Student: A tyrosine sits on a strand beside a glycine-rich loop in our target, the toxin MazF from Cyanobacterium aponinum. What does this site want from a nanobody?

Target: MSDFDVFPRQGEIYLCRASKQSGDTKKRPVVVVSLDVRNQYSSTVLVVPFSSFIEGIENNPCRVLVKKGEGGLMVDSVAMADLITNIKKNYLESSVYGVISQSYLTKIQRAISLSMGVFL

Starting binder: QVQLQESGGGLVQAGGSLRLSCAASGRTSDIINMGWFRQAPGKEREFVATINWVGGGTYYTDSVKGRFTISRDNAKNTVYLQMNSLKPDDTAVYYCAAILRGRGGNVFDPDSYYWGQGTQVTVSS

Co-folded model of the target and the binder:
Amino acid sequence: MSDFDVFPRQGEIYLCRASKQSGDTKKRPVVVVSLDVRNQYSSTVLVVPFSSFIEGIENNPCRVLVKKGEGGLMVDSVAMADLITNIKKNYLESSVYGVISQSYLTKIQRAISLSMGVFL
Amino acid sequence: QVQLQESGGGLVQAGGSLRLSCAASGRTSDIINMGWFRQAPGKEREFVATINWVGGGTYYTDSVKGRFTISRDNAKNTVYLQMNSLKPDDTAVYYCAAILRGRGGNVFDPDSYYWGQGTQVTVSS
Repeated sequence: MSDFDVFPRQGEIYLCRASKQSGDTKKRPVVVVSLDVRNQYSSTVLVVPFSSFIEGIENNPCRVLVKKGEGGLMVDSVAMADLITNIKKNYLESSVYGVISQSYLTKIQRAISLSMGVFL
Repeated sequence: QVQLQESGGGLVQAGGSLRLSCAASGRTSDIINMGWFRQAPGKEREFVATINWVGGGTYYTDSVKGRFTISRDNAKNTVYLQMNSLKPDDTAVYYCAAILRGRGGNVFDPDSYYWGQGTQVTVSS
């Protein structure tokens, strides 16, 4: 029995199916970055996708290198904060893939702000 | 709370095989990773293998790669460690471990895990 309500929480990583219209069945990890009150009551959440392609990260301050093992990610991964996306909750697999640390969540939040021209 | 119960340990000759099992109970719907660590006498507990409960992805420490296989049965809330080509250096207490929802961290960090009580594996030469 879970101690948590049945909604995605900020900092949780889920595998996300691609758009059904594209026919792509590959599942991609995303981290939920939206506020939990929004996560609970909206049909959608804001997410940041991960990529295993890490080349050129030093030239993009809107990308955060996440060390392998964090949040259950088995390879070094890039959180692409500039690709923040609103998605329907039913595109997330029902079980949590992992939970990112607070320190990485903070770095991602700063990268999102930078991508919008807010310098924290 | 999660309770983890290991089984399958024992004494085996070098070159032999053992299969460890670990059954989880309690907060099993919150499991996000399960894995195995081991602790030899006088040494710190070391990472052996982990499996992501949702995606099925696995990772092994270098010294066991190719010899050990981690697997899961989500319906039984059970993780397995198939240990082949055992060496005396594999002698240790093997601990089942789980990461649950709500505890963020790194799968290689012992502090991220809830622990079983351990099962002894002894490999004689």

Tutor: All structures and outcomes here are computed, not measured. Numbering runs sequentially along each chain, without an antibody scheme.

Student: The first round changes the binder's asparagine 33 to tyrosine in CDR1, where it grazes the target's Met74 and Tyr97. Should I prioritize it?

Tutor: Yes, predicted binding rises, making this the running best. Tyr33 hydrogen-bonds to the backbone of target Tyr97, probably thanks to its longer reach, while neighbouring contacts rearrange.

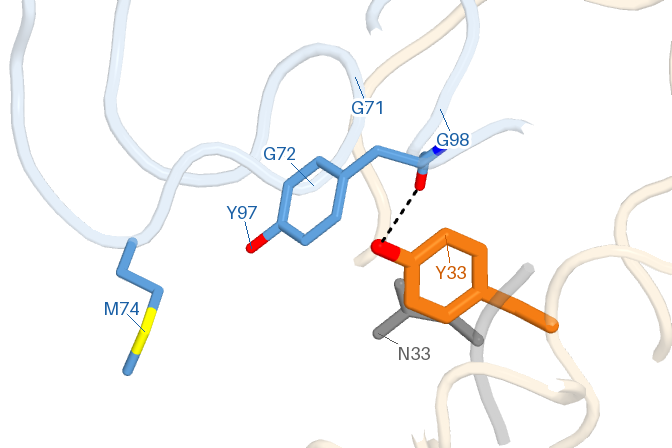
Asparagine 33 to tyrosine, with the old side chain gray, the new one orange, and target residues, including Met74 and Tyr97, blue. In every panel, a dashed line is a polar contact in that particular model; the description keeps to bonds found in a majority of the models.

Student: In CDR3, Gly105 makes backbone hydrogen bonds with the target's Gly71 and Val99. After glycine 105 to threonine, is binding tighter or weaker?

Tutor: Much weaker, in the prediction. Both bonds survive and another forms to Val99, so the contacts don't explain it. Perhaps the loop needs a conformation that glycine adopts more easily.

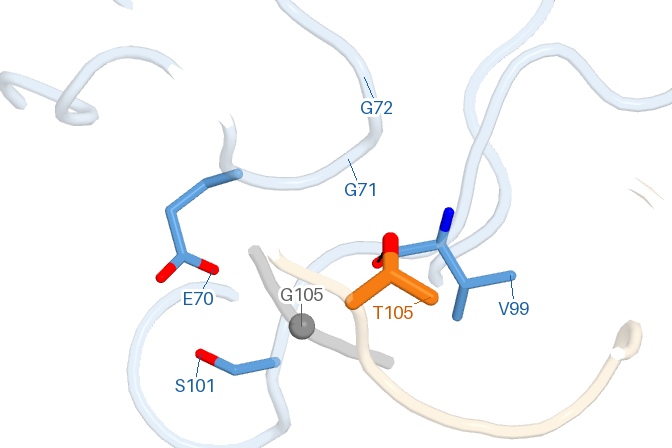
Glycine 105 to threonine, beside target Glu70, Gly71 and Val99.

Student: In CDR2, Val54 rests against target Ser95. Does valine 54 to serine improve on the running best?

Tutor: Yes, modelled binding improves, and the change stays. Ser54 hardly reaches Ser95, so no new contact accounts for it. A small polar residue may simply suit this edge of the interface.

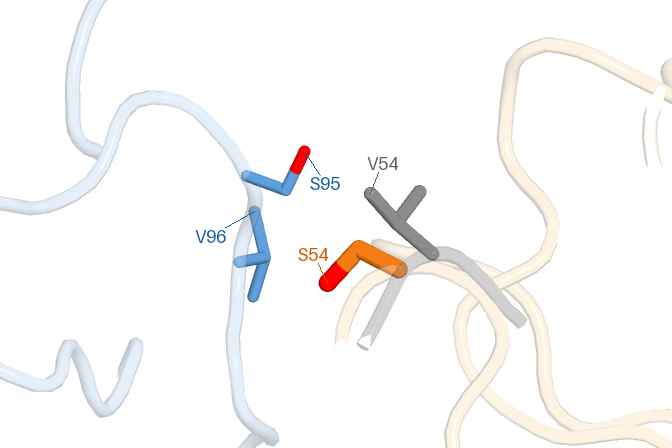
Valine 54 to serine, near target Ser95 and Val96.

Student: CDR3's Val107 lies against target Gly69, their backbones hydrogen-bonded. Valine 107 to threonine: gain, loss, or wash?

Tutor: A predicted loss. Threonine keeps the backbone bond and adds another hydrogen bond to Gly69. The two side chains have similar shapes, so polarity is the likely problem.

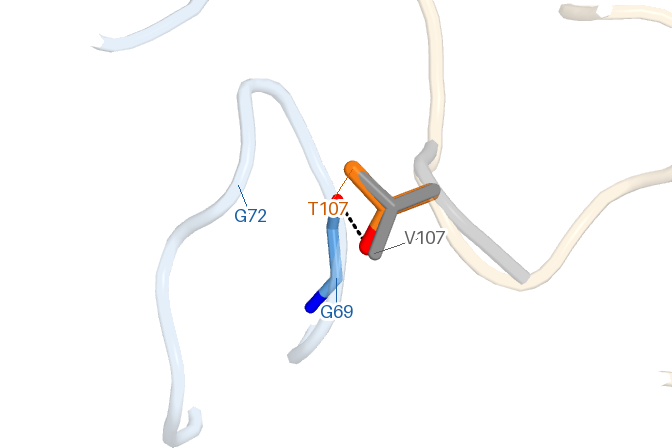
Valine 107 to threonine, beside target Gly69 and Gly72.

Student: Arg103 in CDR3 only brushes target Val99. Is arginine 103 to valine worth prioritizing?

Tutor: No, expected binding falls. Valine brushes Val99 just as lightly, leaving the drop unexplained by contacts.

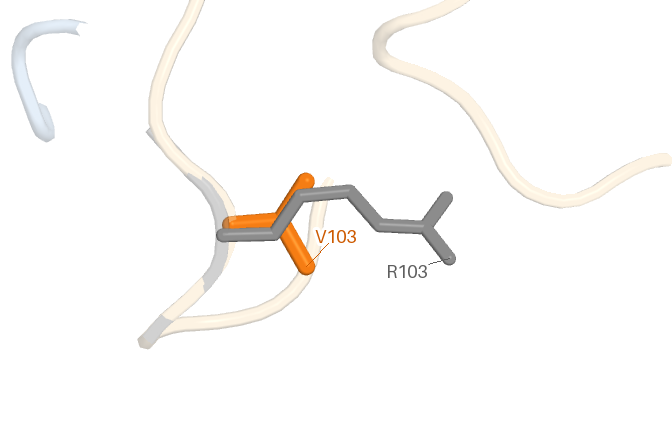
Arginine 103 to valine, with no target residue close enough to draw.

Student: Back to the binder's Gly105, bonded to the backbones of target Gly71 and Val99. After glycine 105 to tyrosine, does it bind more or less avidly?

Tutor: Far less avidly, the prediction suggests. Tyrosine adds contacts with target Gly71 and Tyr97 through Val99, but the binder's Ile32 and Arg101 lose some of theirs. As with threonine, a side chain here may strain the loop.

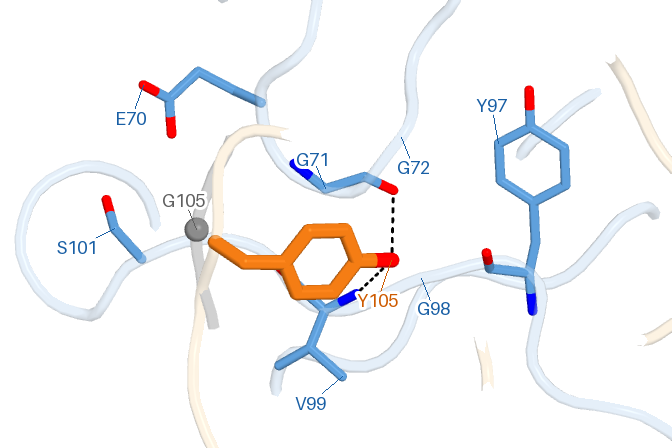
Glycine 105 to tyrosine, among target Gly71, Tyr97, Gly98 and Val99.

Student: CDR3's Arg101 forms a salt bridge with the target's Glu12, hydrogen-bonds to its Tyr14 and Phe7 backbone, and leans on its Val96, close to its like-charged Arg9. Does arginine 101 to serine beat the running best?

Tutor: No, computed binding declines sharply. Serine makes no lasting contact, the binder shifts, and its Ile32 leaves target Val96. Serine is presumably too short to hold that network together.

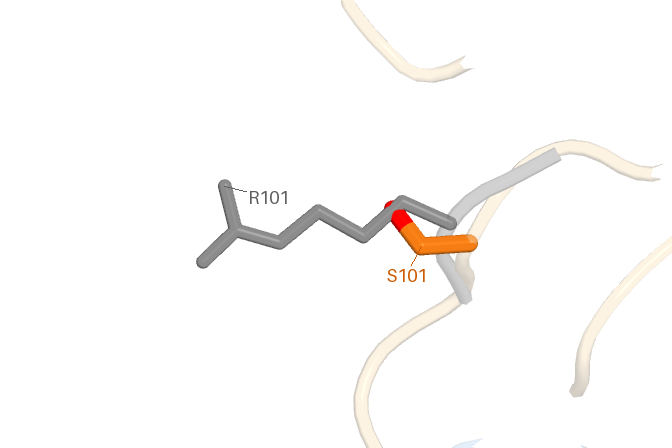
Arginine 101 to serine, with the old binder laid onto the new pose and no target residue close enough to draw.

Student: Now arginine 101 to lysine, at that same salt bridge and those hydrogen bonds: gain, loss, or wash?

Tutor: A large predicted loss. Lysine keeps only the contact with target Val96. Positive charge alone seems insufficient: arginine's flat guanidinium group can donate hydrogen bonds to several partners spread around it.

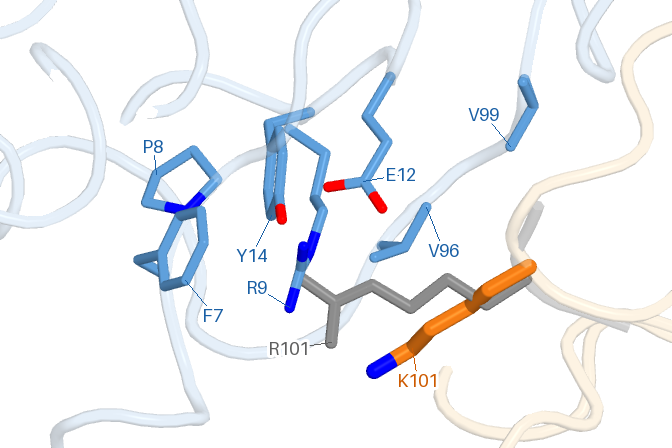
Arginine 101 to lysine, near target Phe7, Glu12, Tyr14 and Val96.

Student: Should I prioritize arginine 103 to tyrosine, where the binder just skims target Val99?

Tutor: No, predicted binding falls steeply, though tyrosine skims Val99 too. Since valine also loses, arginine may contribute through charge or loop shape, but the contacts don't say.

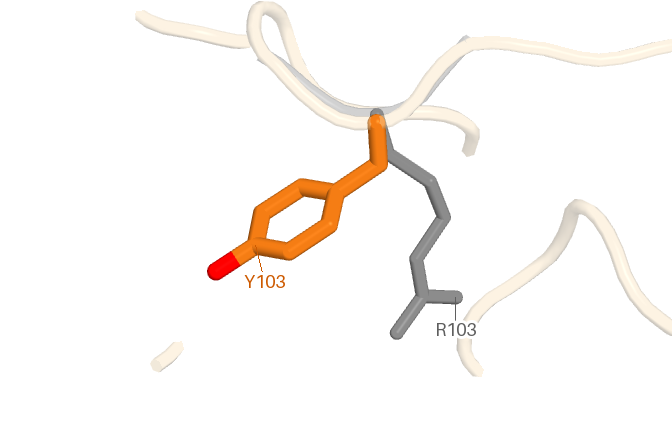
Arginine 103 to tyrosine, with no target residue near enough to show.

Student: CDR3's Gly104 lightly touches the target's Val99, Ile100 and Ser101. Is binding stronger or weaker after glycine 104 to leucine?

Tutor: It is predicted to be far weaker, and the binder cannot be placed reliably. The loop may lack room for leucine or need glycine's flexibility.

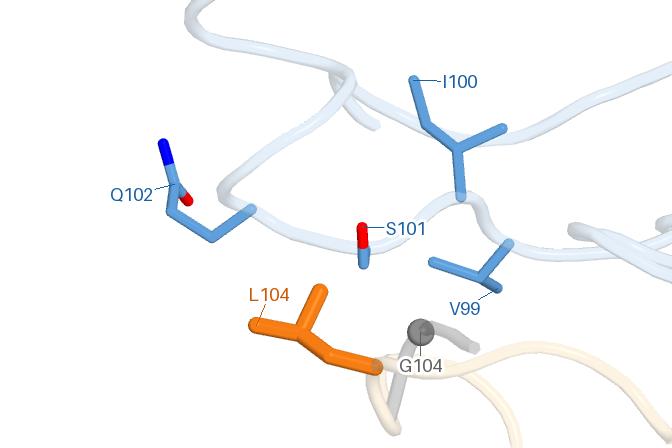
Glycine 104 to leucine, laid onto the earlier design's pose near target Val99, Ile100 and Ser101.

Student: The binder's Tyr33 rests on target Gly72 and bonds to the backbone of target Tyr97. Does returning tyrosine 33 to asparagine improve on the running best?

Tutor: No, modelled binding declines. Asparagine scarcely reaches Tyr97, and the binder's Tyr59 trades its bond with target Gly72 for one with Lys68. This supports the idea that tyrosine's reach matters.

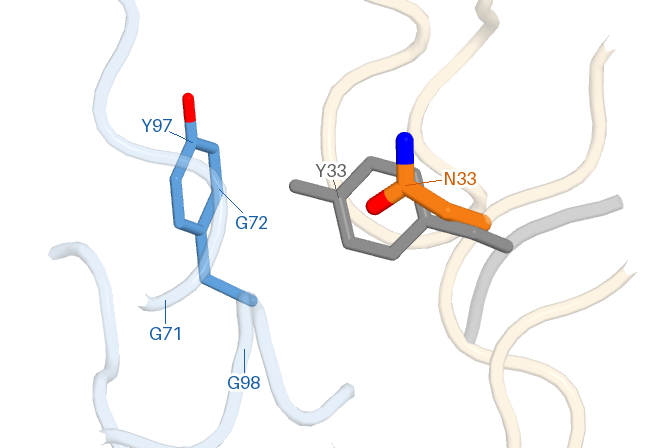
Tyrosine 33 to asparagine, beside target Gly72 and Tyr97.

Student: A quick check on valine 107 to glutamate, where the binder nestles against target Gly69 and bonds to its backbone: gain, loss, or wash?

Tutor: A heavy computed loss, with no trustworthy pose to inspect. Together with threonine, it suggests that this position prefers a nonpolar side chain.

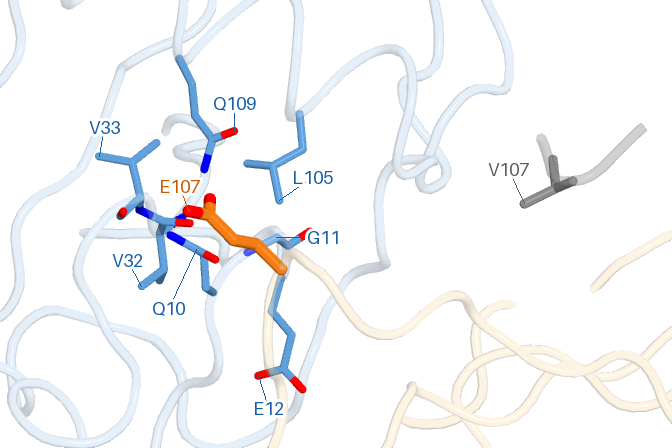
Valine 107 to glutamate, laid onto the earlier design's pose, with target Gln10, Glu12 and Val32 among those drawn.

Student: Gly57 in CDR2 has no stable contact with the target. Does glycine 57 to aspartate deserve priority?

Tutor: Yes, expected binding rises, and it joins Tyr33 and Ser54 in the running best. Asp57 hydrogen-bonds to target Tyr97, and a carboxylate's suitability as a partner for the tyrosine hydroxyl plausibly explains the gain.

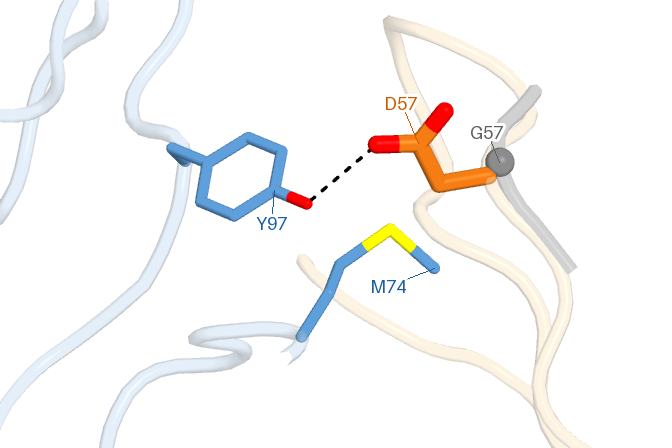
Glycine 57 to aspartate, beside target Met74 and Tyr97.

Student: After glycine 104 to tyrosine, where the binder grazes target Val99 through Ser101, is binding more or less avid?

Tutor: Much less avid, by prediction, and no dependable pose emerges. As with leucine, bulk seems to be poorly tolerated here.

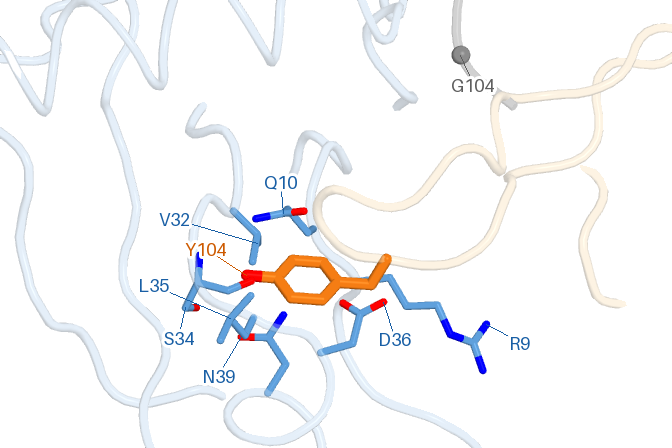
Glycine 104 to tyrosine, laid onto the earlier design's pose, with target Arg9, Gln10 and Leu35 among those drawn.

Student: Ile32 in CDR1 sits against target Val96. Is isoleucine 32 to leucine an improvement on the running best?

Tutor: No, predicted binding is on a par, so isoleucine stays. Leucine touches target Val96 and Gly98, and its similar size and greasiness probably do the same job.

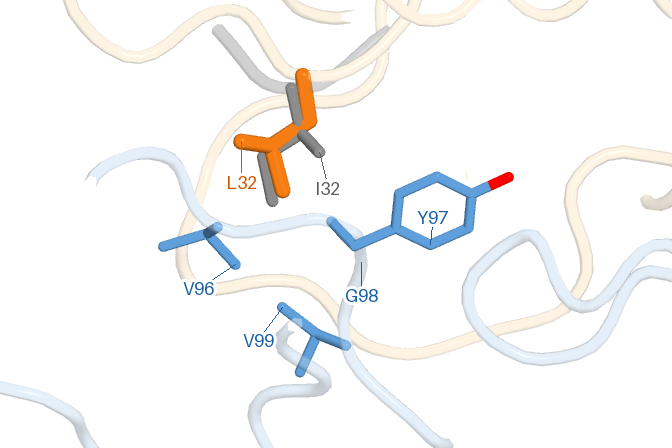
Isoleucine 32 to leucine, beside target Val96 and Gly98.

Student: CDR2's Asn52 lies against target Tyr97 and hydrogen-bonds to its backbone. Asparagine 52 to phenylalanine: gain, loss, or wash?

Tutor: A modelled loss. The ring still touches Tyr97 but cannot make that bond, and the binder's Asp57 and Tyr59 each lose a hydrogen bond too. Extra packing elsewhere apparently fails to compensate.

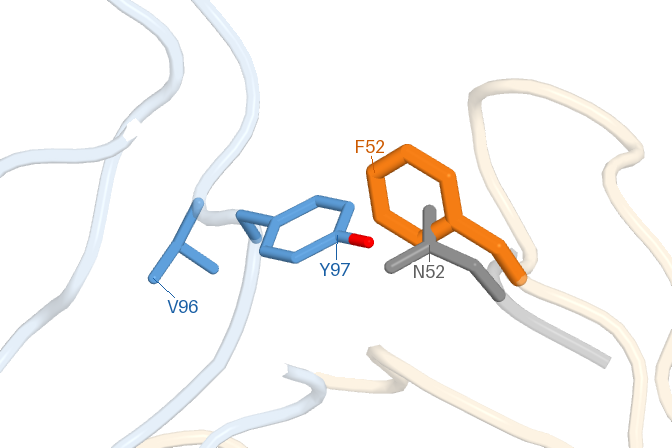
Asparagine 52 to phenylalanine, beside target Val96 and Tyr97.

Student: Should I prioritize isoleucine 32 to phenylalanine, at the binder's contact with target Val96?

Tutor: No, computed binding falls a long way. The ring touches target Val96, Gly98 and Val99, but the binder's Asn52 and Asp57 lose contacts with target Tyr97, and its Arg101 loses the bond to target Tyr14. The added bulk probably displaces them.

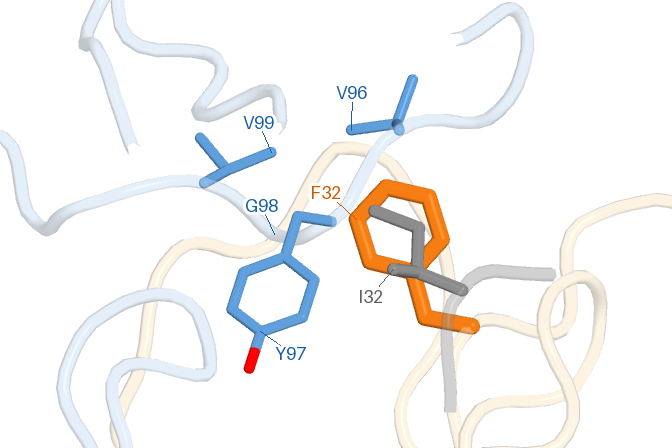
Isoleucine 32 to phenylalanine, beside target Val96 through Val99.

Student: Which design comes out best overall?

Tutor: The one combining asparagine 33 to tyrosine, valine 54 to serine and glycine 57 to aspartate. It is predicted to bind far better than the start, with a confidently modelled interface.

Final binder: QVQLQESGGGLVQAGGSLRLSCAASGRTSDIIYMGWFRQAPGKEREFVATINWSGGDTYYTDSVKGRFTISRDNAKNTVYLQMNSLKPDDTAVYYCAAILRGRGGNVFDPDSYYWGQGTQVTVSS

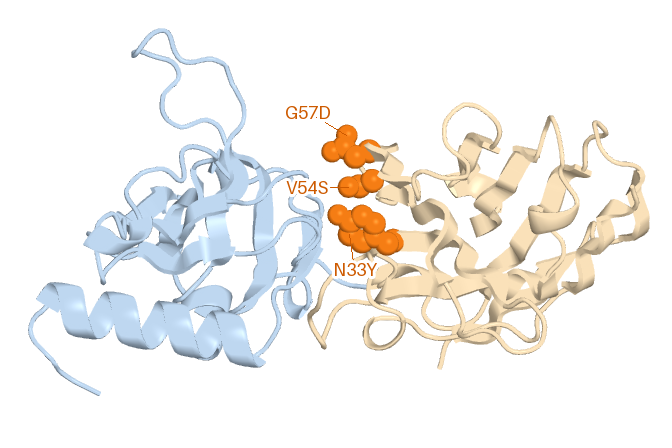
The final complex, with the target pale blue, the binder pale orange, and side chains that differ from the start as orange spheres.

Student: So what does this target want from a binder?

Tutor: The predictions favor hydrogen-bonding partners around target Tyr97: the binder's Tyr33 and Asn52 for its backbone, and Asp57 and Tyr59 for its side chain. They also favor arginine at binder position 101, linking target Phe7, Glu12 and Tyr14. The binder's Gly105, Asn106, Val107 and Phe108 hold the target loop from Lys68 to Gly71 through hydrogen bonds to its backbone and packing. Elsewhere on the binder, the preferences are a medium aliphatic residue at 32, serine over valine at 54, and arginine at 103.

They argue against replacing the binder's glycines at 104 and 105, putting polar groups at 107, or placing phenylalanine at 32 or 52. Added contacts alone are a poor guide, since several changes gain them and still lower predicted binding.